# Side-chain requirements of a minibinder against a CENP-V/GFA domain-containing protein

A site made largely of loops poses a mixed chemical problem: exposed backbone groups need hydrogen-bond partners, nonpolar side chains need cover, and nearby charges must be accommodated. The target here, a CENP-V/GFA domain-containing protein from Pseudomonadota, presented such a surface to a 63-residue minibinder with two helices. All structures and binding outcomes below came from computation, and none was measured experimentally.

Target sequence: MTTYPGSCHCGAIKIAYTTDKAPEAMRVGRCACSFCRRHGARTSGDPAGSVEFRAEPGSLSRYRFGLGITDYLLCAKCGTYVGAVMPDDNGQESGQLGIVNVNSLDIRDTFDPAPPLHVYDGEDEARRRARRRKFWMKTTVIA

Starting binder sequence: HYSPETLEILFLLNDLYDDVQDMKEYYMEKAKKDPGNKKTKKIIEILKKILKIIDAIKVFLAQ

Modelled complex:
Amino acid sequence: MTTYPGSCHCGAIKIAYTTDKAPEAMRVGRCACSFCRRHGARTSGDPAGSVEFRAEPGSLSRYRFGLGITDYLLCAKCGTYVGAVMPDDNGQESGQLGIVNVNSLDIRDTFDPAPPLHVYDGEDEARRRARRRKFWMKTTVIA
Amino acid sequence: HYSPETLEILFLLNDLYDDVQDMKEYYMEKAKKDPGNKKTKKIIEILKKILKIIDAIKVFLAQ
């Protein structure tokens, strides 16, 4: 397991992405939704890995839209979109699942500038949760 | 806005992309253990081409 560090632009949110995958083997994609496109987001998850978002007090903003089951994590100071979490666990032991915006990792420049497109618009809640249980990762948010 | 038929196709293409990516990862691990294997290298190159085609179809349908 290797931990890949990162942060939002101002440093108030620290990121630790832990995975067995080398950077060139990480699954990185871009979501077609209008939020992700506005951010130019490139996101990664590893169901065998984990991510930690550690925010200074008052520095974490949680944004929700659409189905309302996803917290999009932004720095309240600098506006950087750092990752997303699904905190509303239907009693699953897995708890909080999430992904990281690799634009905020220190190794960000090693990734494909135009990774594959994924279209999730129109998924119902059940389909979205099932897909995320398969591909998203154990996530800790310390705020 | 996608028709229900187009949306199902896009969802199937998402799944296909992930499956081909799983196959590519399997052969990349195999290549680490046997780096001189020409057949393994060829399979990886073919899978990379397939992934590009699937992504191109998704990009076209998502417009």
């Amino acid at each position: 397991m290797t931990t890949y560090p990162g942060s939002c632009h101002c440093g108030a949110i620290k990121i630790a992405y832990t995975t067995d995958k080398a950077p060139e083997a990480m699954r990185v994609g871009r979501c077609a939704c209008s939020f992700c496109r506005r951010h130019g987001a490139r996101t990664s998850g590893d169901p065998a890995g984990s991510v930690e978002f550690r925010a200074e007090p008052g520095s974490l903003s949680r944004y929700r839209f659409g189905l309302g089951i996803t917290d999009y994590l932004l720095c309240a100071k600098c506006g950087t979109y750092v990752g997303a979490v699904m905190p509303d666990d239907n009693g699953q032991e897995s708890g909080q699942l999430g992904i990281v915006n690799v634009n905020s990792l220190d190794i960000r420049d090693t990734f494909d500038p135009a990774p594959p497109l994924h279209v999730y618009d129109g998924e119902d809640e059940a389909r979205r949760r099932a897909r995320r249980r398969k591909f998203w990762m154990k996530t800790t948010v310390i705020a | 806005h996608y028709s229900p038929e187009t949306l199902e196709i896009l969802f199937l293409l998402n799944d296909l992309y992930d499956d081909v990516q799983d196959m590519k990862e399997y052969y990349m691990e195999k290549a680490k253990k046997d780096p001189g294997n020409k057949k393994t290298k060829k399979i990886i190159e073919i899978l990379k081409k397939i992934l590009k085609i699937i992504d191109a179809i998704k990009v076209f349908l998502a417009q």

In the starting model, the binder's first helix ran past target Val119, Tyr120, Phe135 and Arg27, while its second helix met target Pro116, Leu117 and His118. Each mutant was compared with the parent, meaning the best design up to that point, and its substitutions were carried forward only if it replaced that parent.

## The edge near target Val119 and the Arg27 patch

L7Y/A62E was predicted to be severely damaging. In the parent, binder Leu7 only grazed target Asp121 and Gly122, and binder Ala62 lay at the fringe of target Leu117 and Val119. The mutant could not be placed reliably on the target, so there were no new contacts to interpret and neither substitution could be singled out.

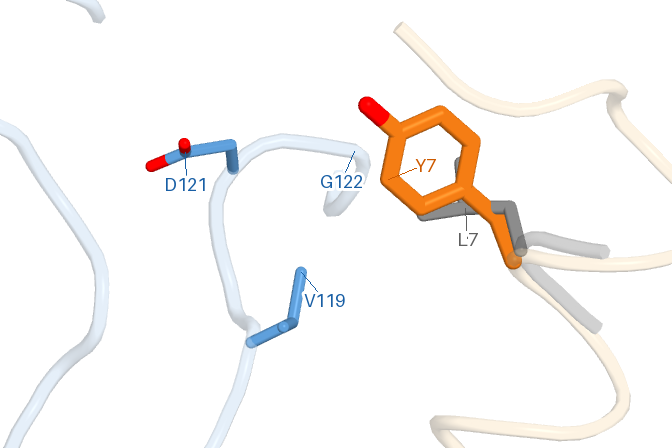
The L7Y substitution near target Val119, Asp121 and Gly122, with the old side chain in gray, the new one in orange and target residues in blue. Each close-up shows one of several predicted models, with close polar atoms joined by dashes; the text counts only contacts that most of the models share.

D18N/Q21F improved predicted binding, and this mutant became the parent. Binder Asn18 kept the aspartate's contact with target Phe135 and added a hydrogen bond to target Arg27, while binder Phe21 lay against that arginine as the glutamine had. Binder Glu25 gave up its salt bridges to target Lys21 and Arg27 and settled against Ala25. An amide and an aromatic ring may suit the polar edge and flat face of an arginine, although their contributions were not separated.

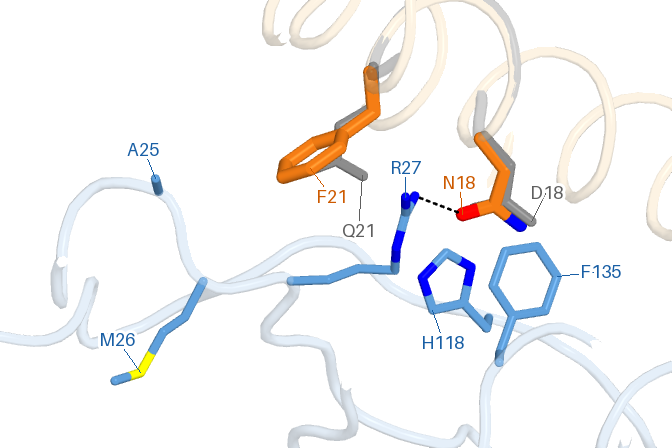
The D18N/Q21F substitutions with target Ala25, Met26, Arg27, His118 and Phe135.

## Along the target loop from Pro116 to Glu123

The predicted effect of F11N/D55N was negative. Binder Phe11 had rested against target Tyr120, Glu123 and Arg127, whereas the smaller Asn11 only brushed Val119. Binder Asn55 reproduced the aspartate's contacts with target Pro116 and the Leu117 backbone, making the missing ring the likelier cause. The salt bridge from binder Glu8 to target Arg127 and the packing of binder Asn14 against target His118 also disappeared.

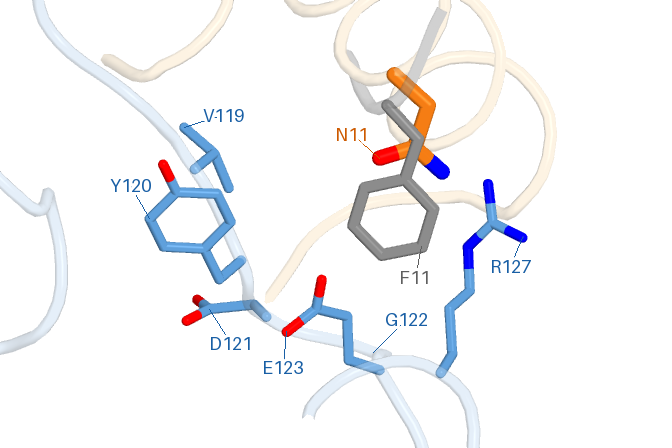
The F11N substitution with target Val119, Tyr120, Glu123 and Arg127.

Y17S/N18F was inferior to the parent by the score. Binder Tyr17 had covered target Pro116 and His118, which serine scarcely reached. Binder Phe18 contacted target Arg27, His118 and Phe135, with a backbone hydrogen bond to Arg27 in place of the asparagine's bond, and binder Phe21 gained contact with target Met26. These additions may have failed to make up for the lost tyrosine ring, or the bulk at position 18 may itself have been unfavorable.

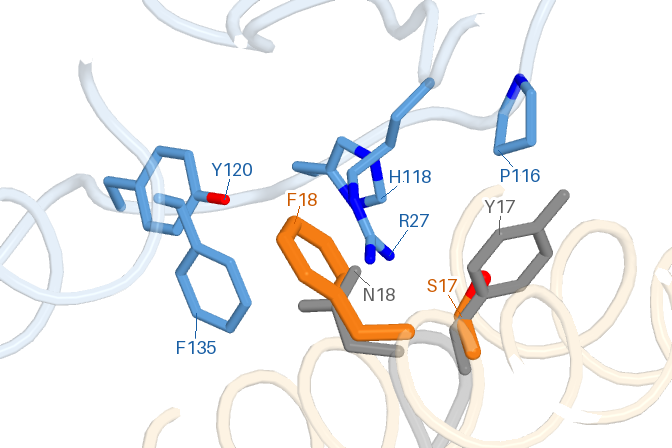
The Y17S/N18F substitutions with target Arg27, Pro116, His118 and Phe135.

With L7R/K58R, predicted binding was sharply reduced. Binder Arg7 touched target Gly122 as leucine had, and binder Arg58 kept the lysine's hydrogen bonds to target His118 and the Leu117 backbone while adding packing against His118. The contacts did not explain the loss, and either substitution could have been responsible.

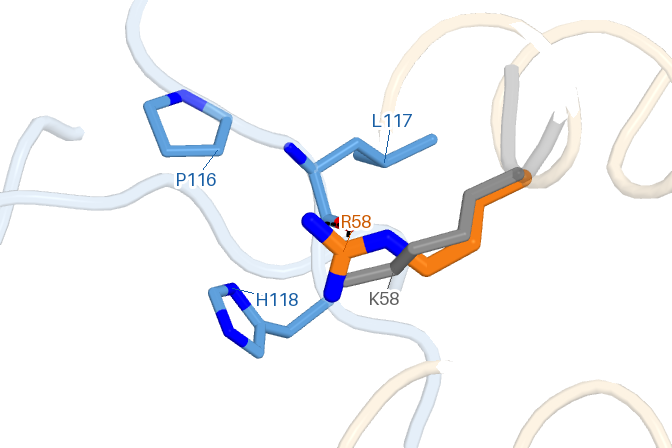
The K58R substitution with target Pro116, Leu117 and His118.

Y2I/F11Y left predicted binding essentially unchanged, and the parent was retained. Binder Ile2 lacked the tyrosine's contact with target Val119, and binder Leu7 came away from target Gly122. Binder Tyr11 preserved the ring contacts with target Tyr120, Glu123 and Arg127 and added hydrogen bonds to the backbone of Asp121 and Glu123. Position 11 thus appeared to accept either aromatic residue, though a gain there could have masked a loss at position 2.

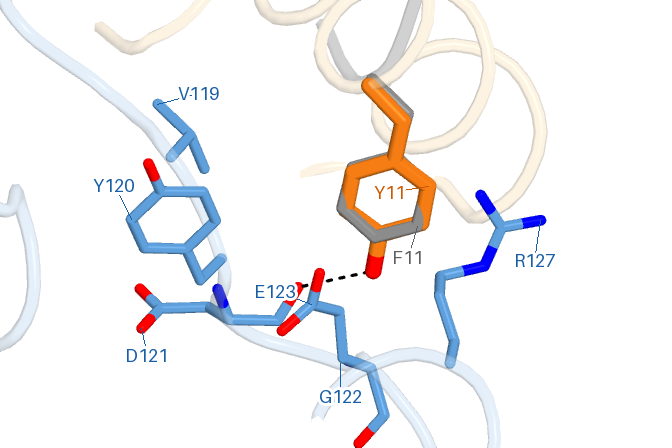
The F11Y substitution with target Tyr120, Asp121, Glu123 and Arg127.

I46T was predicted to be tolerated, but offered no advantage and was not kept. Neither isoleucine nor threonine at this position in the second helix engaged the target consistently. Binder Leu7 lost its contact with target Gly122 and binder Glu8 its salt bridge to target Arg127, which suggested that these interactions contributed little.

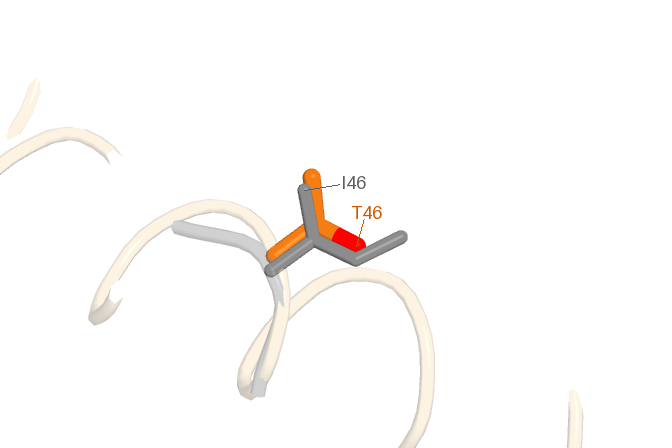
The I46T substitution, with no target residue near enough to be drawn.

V59K reduced predicted binding. Binder Val59 had sat against target Leu117, and lysine maintained that contact but brought a positive charge close to target Arg30. Because this was a single substitution, the loss could be assigned to position 59, with repulsion between like charges as a plausible cause.

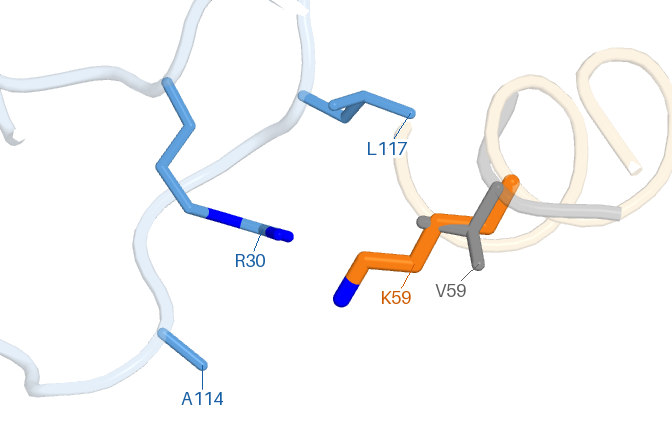
The V59K substitution with target Arg30, Ala114 and Leu117.

F11Q/K38E had a negative predicted effect. Binder Gln11 formed a hydrogen bond to the backbone of target Val119 and still touched Arg127, but lacked the phenylalanine's packing against Tyr120 and Glu123. Binder residue 38 made no persistent target contact in either form. Together with the asparagine and tyrosine variants, this suggested that a ring's broad surface mattered more at position 11 than an extra hydrogen bond.

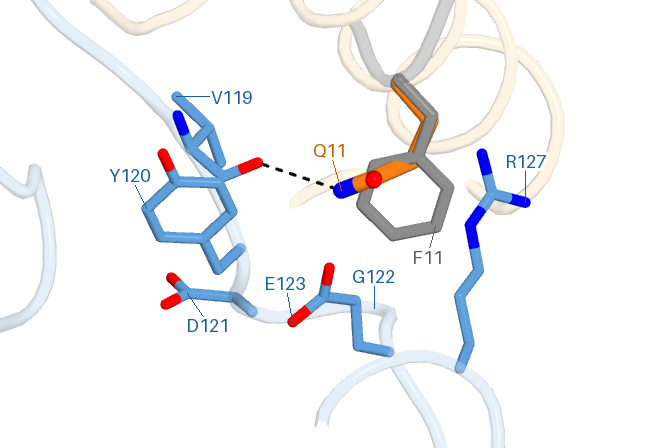
The F11Q substitution with target Val119, Tyr120, Glu123 and Arg127.

The N18Y/V59F mutant was inferior by the score. Binder Tyr18 exchanged the asparagine's hydrogen bond to target Arg27 and contact with Phe135 for packing against Arg27 and His118, plus hydrogen bonds to His118 and the Val28 backbone. Neighboring residues of the first helix also gained contacts. On the second helix, however, Phe59 lost the valine's hold on target Leu117, and binder Asp55 lost its hydrogen bond to that residue's backbone. The larger side chains may have favored one helix at the expense of the other.

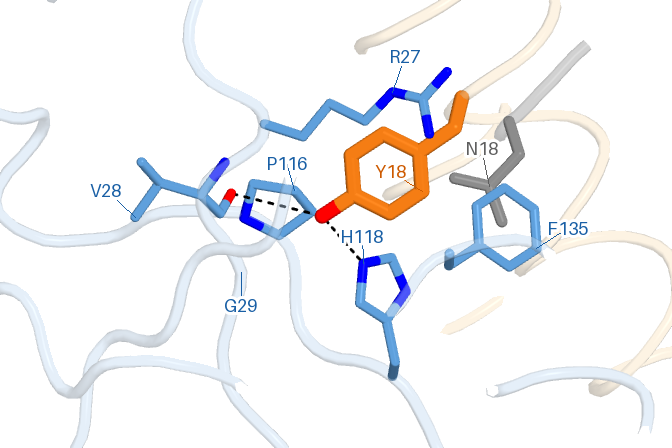
The N18Y substitution with target Arg27, Val28, His118 and Phe135.

## The rim near target Ala25 and positions outside the interface

K24F was predicted to be advantageous and was carried forward. Binder Lys24 had made no stable target contact, and Phe24 only skimmed target Glu24 and Ala25. Nearby, binder Phe21 gained packing against target Met26, and binder Glu25 left target Ala25 to restore its salt bridge with Arg27. The benefit belonged to this substitution alone, but may have arisen indirectly through the seating of its neighbors.

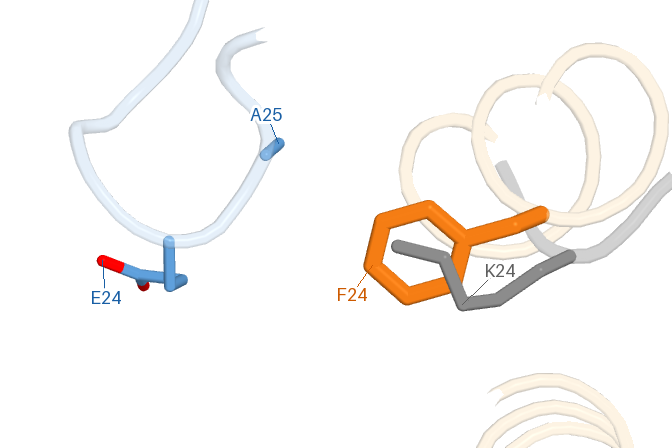
The K24F substitution with target Glu24 and Ala25.

E25L/D55N was superior by the score and became the parent. Binder Leu25 replaced the salt bridge to target Arg27 with packing against Lys21 and Ala25, whose aliphatic portions could suit a leucine. Binder Asn55 kept the contacts with target Pro116 and the Leu117 backbone. Binder Phe11 also reached target Gly122, and target His118 gained a hydrogen bond from binder Asn14 and packing from binder Lys58. Neither substitution was tested alone, but the result supported F11N as the main liability in the earlier F11N/D55N mutant.

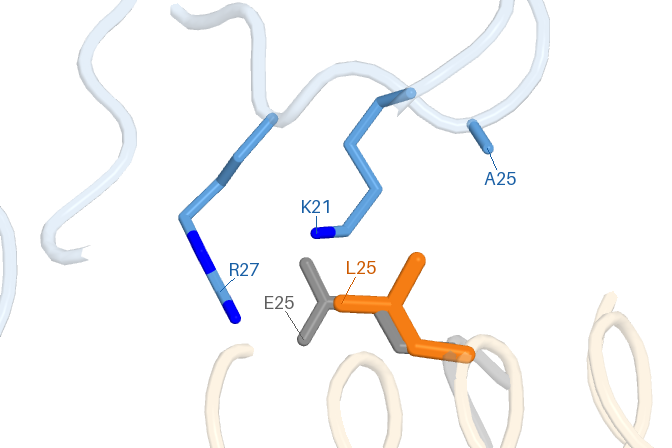
The E25L substitution with target Lys21, Ala25 and Arg27.

For T6R/L12F the predicted effect was positive, and both substitutions were kept. Neither binder position made lasting contact with the target before or after the change, so the contacts offered no explanation. An influence on the binder's own fold was possible but remained conjecture.

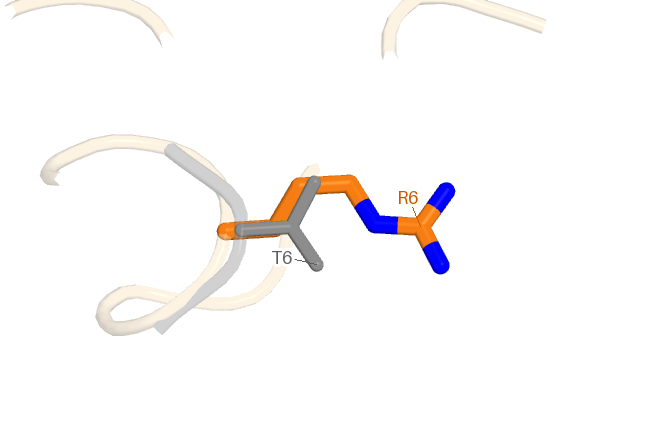
The T6R substitution, with no target residue close enough to appear.

## Polar contacts with the backbone of target Leu117 and Val119

N55Y greatly reduced predicted binding. Binder Tyr55 still lay against target Pro116 and formed new hydrogen bonds to Arg30 and the Ala114 backbone, but the asparagine's bond to the Leu117 backbone was gone. Binder Val59 also lost contact with target Leu117, although binder Glu8 regained its salt bridge to target Arg127. Aspartate and asparagine had both made the Leu117 bond, suggesting that this position needed a short polar side chain to hold the second helix against the loop.

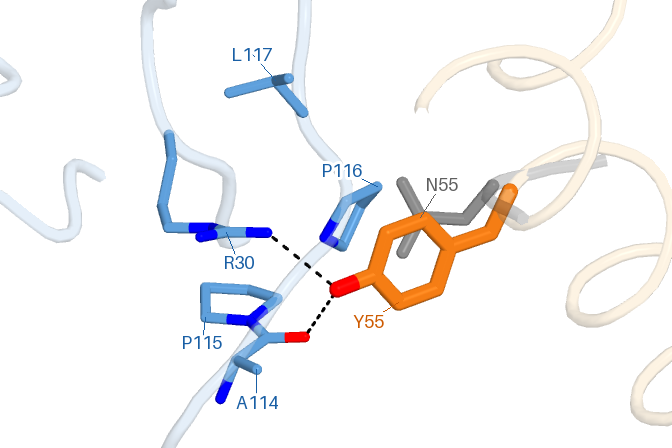
The N55Y substitution with target Arg30, Ala114, Pro116 and Leu117.

E8D/N14R was predicted to be damaging. Binder Glu8 had only a marginal contact with target Arg127, and Asp8 had no consistent partner. Binder Arg14 retained the asparagine's hydrogen bond to the target Val119 backbone and its packing against His118, but lost the hydrogen bond to His118. It formed a salt bridge with target Glu123 while approaching the like charges of Arg127 and Arg131, and it contacted target Tyr120, which binder Phe11 no longer did. Repulsion and competition with Phe11 may have outweighed the new ion pair.

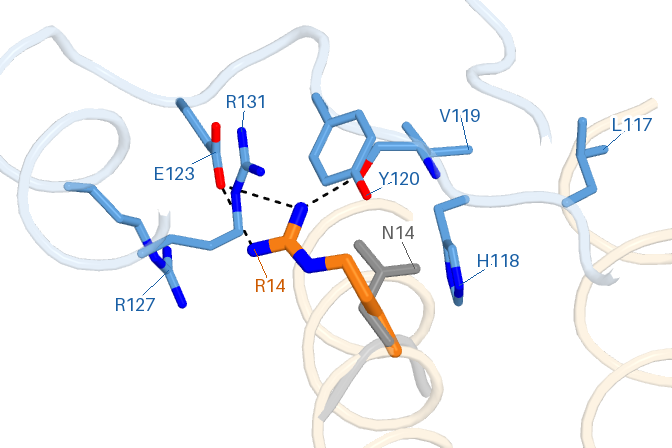
The N14R substitution with target His118, Val119, Tyr120, Glu123, Arg127 and Arg131.

## The surface around target Met26, Arg27 and Phe135

The predicted effect of D22L/L25S was strongly negative. Binder Leu22 touched target Phe135 but could not replace the aspartate's salt bridge to Arg27, and binder Ser25 lost the leucine's packing against target Lys21 and Ala25. Contacts with target Met26 and His118 also diminished, and binder Glu29 came near the like charge of target Asp20. A new salt bridge from binder Asp15 to target Arg127 evidently did not compensate, and the cost could not be divided between the two substitutions.

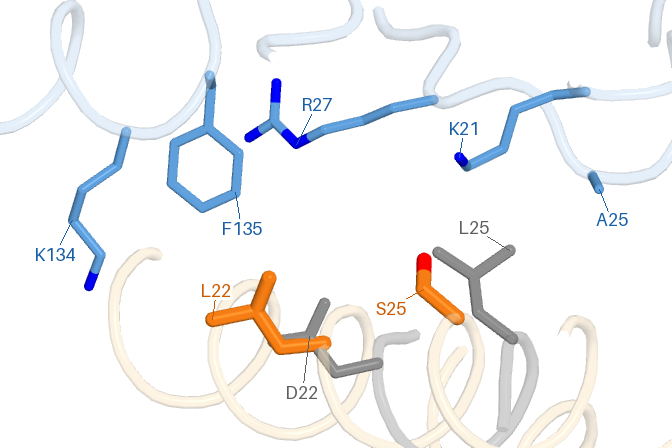
The D22L/L25S substitutions with target Lys21, Ala25, Arg27 and Phe135.

N18Y/V59L was far inferior by the score. Binder Tyr18 lay against target Arg27, His118 and Phe135 and hydrogen-bonded to His118, but lacked the asparagine's bond to Arg27. Binder Leu59 preserved the contact with target Leu117, while binder Leu25 lost target Lys21. Every mutant with a ring at position 18 had fallen below its parent, which pointed to a preference for a small polar residue, although each also carried a second substitution.

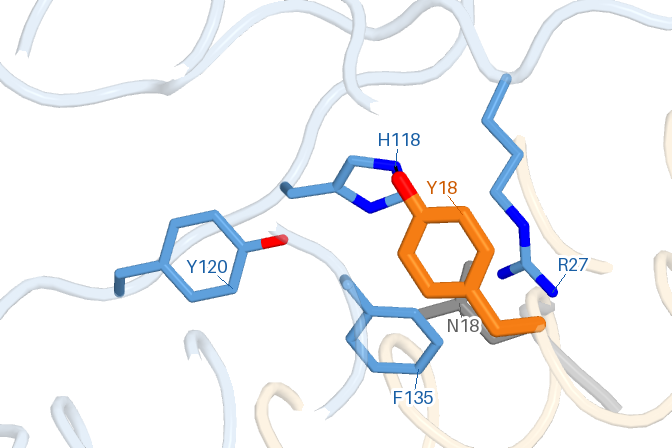
The N18Y substitution with target Arg27, His118, Tyr120 and Phe135.

F21L/L25Y was predicted to be highly damaging. Binder Leu21 still touched target Arg27 but lost the phenylalanine's contact with Met26. Binder Tyr25 kept the leucine's contact with target Ala25 and hydrogen-bonded to the Met26 backbone, but no longer met Lys21. The arrangement of aromatic and aliphatic side chains therefore seemed to matter, perhaps because a flat ring at position 21 covered target Met26 and Arg27 more fully.

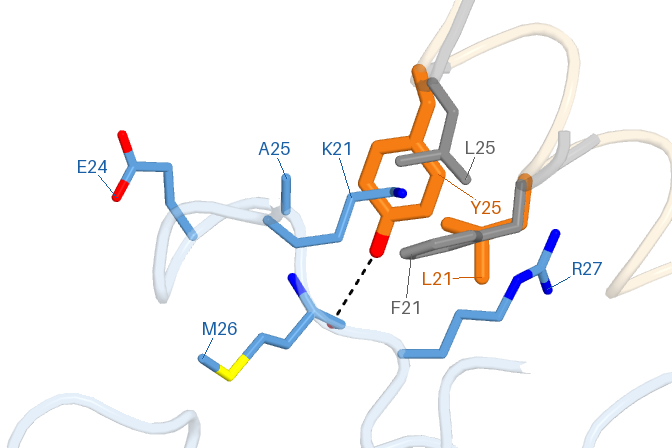
The F21L/L25Y substitutions with target Lys21, Ala25, Met26 and Arg27.

## The interface as a whole

The best design was the parent established by T6R/L12F. It carried T6R/L12F/D18N/Q21F/K24F/E25L/D55N relative to the starting binder, was far superior to it by the score, and had a confidently modelled interface.

Final binder sequence: HYSPERLEILFFLNDLYNDVFDMFLYYMEKAKKDPGNKKTKKIIEILKKILKIINAIKVFLAQ

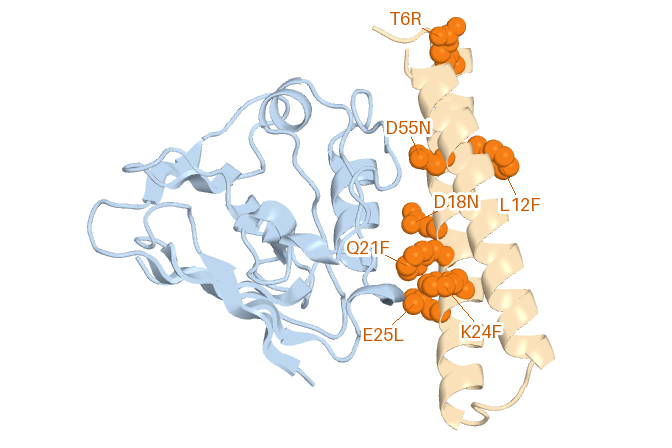
The final complex, with the target in pale blue, the binder in pale orange and the side chains that differ from the start as orange spheres.

Along the target loop, the predictions favored hydrogen bonds to exposed backbone, flanked by nonpolar cover. Binder Asn14 bonded to the target Val119 backbone, and binder Asn55 and Lys58 to the target Leu117 backbone, with Asn14 and Lys58 also engaging target His118. Around these bonds, the favored binder had phenylalanine or tyrosine at position 11 against target Tyr120, tyrosine at 17 over target Pro116, and a compact valine at 59 against target Leu117. Binder Tyr2 and Leu10 covered target Val119, though their importance was not isolated.

Around target Arg27, the predictions favored a small amide at binder position 18, a phenyl ring at 21 and a carboxylate at 22, with phenylalanine at 24 and leucine at 25 toward target Ala25. Binder Arg6 and Phe12 helped as a pair for reasons the contacts did not reveal.

The clearest changes to avoid were tyrosine at binder position 55 and lysine at 59. Paired substitutions also argued against removing the rings at 11, 17 or 21, placing a ring at 18 or arginine at 14, enlarging Leu7, and giving up Asp22 and Leu25 together. Added contacts alone were a poor guide, since several larger side chains made new ones in mutants whose predicted binding was reduced.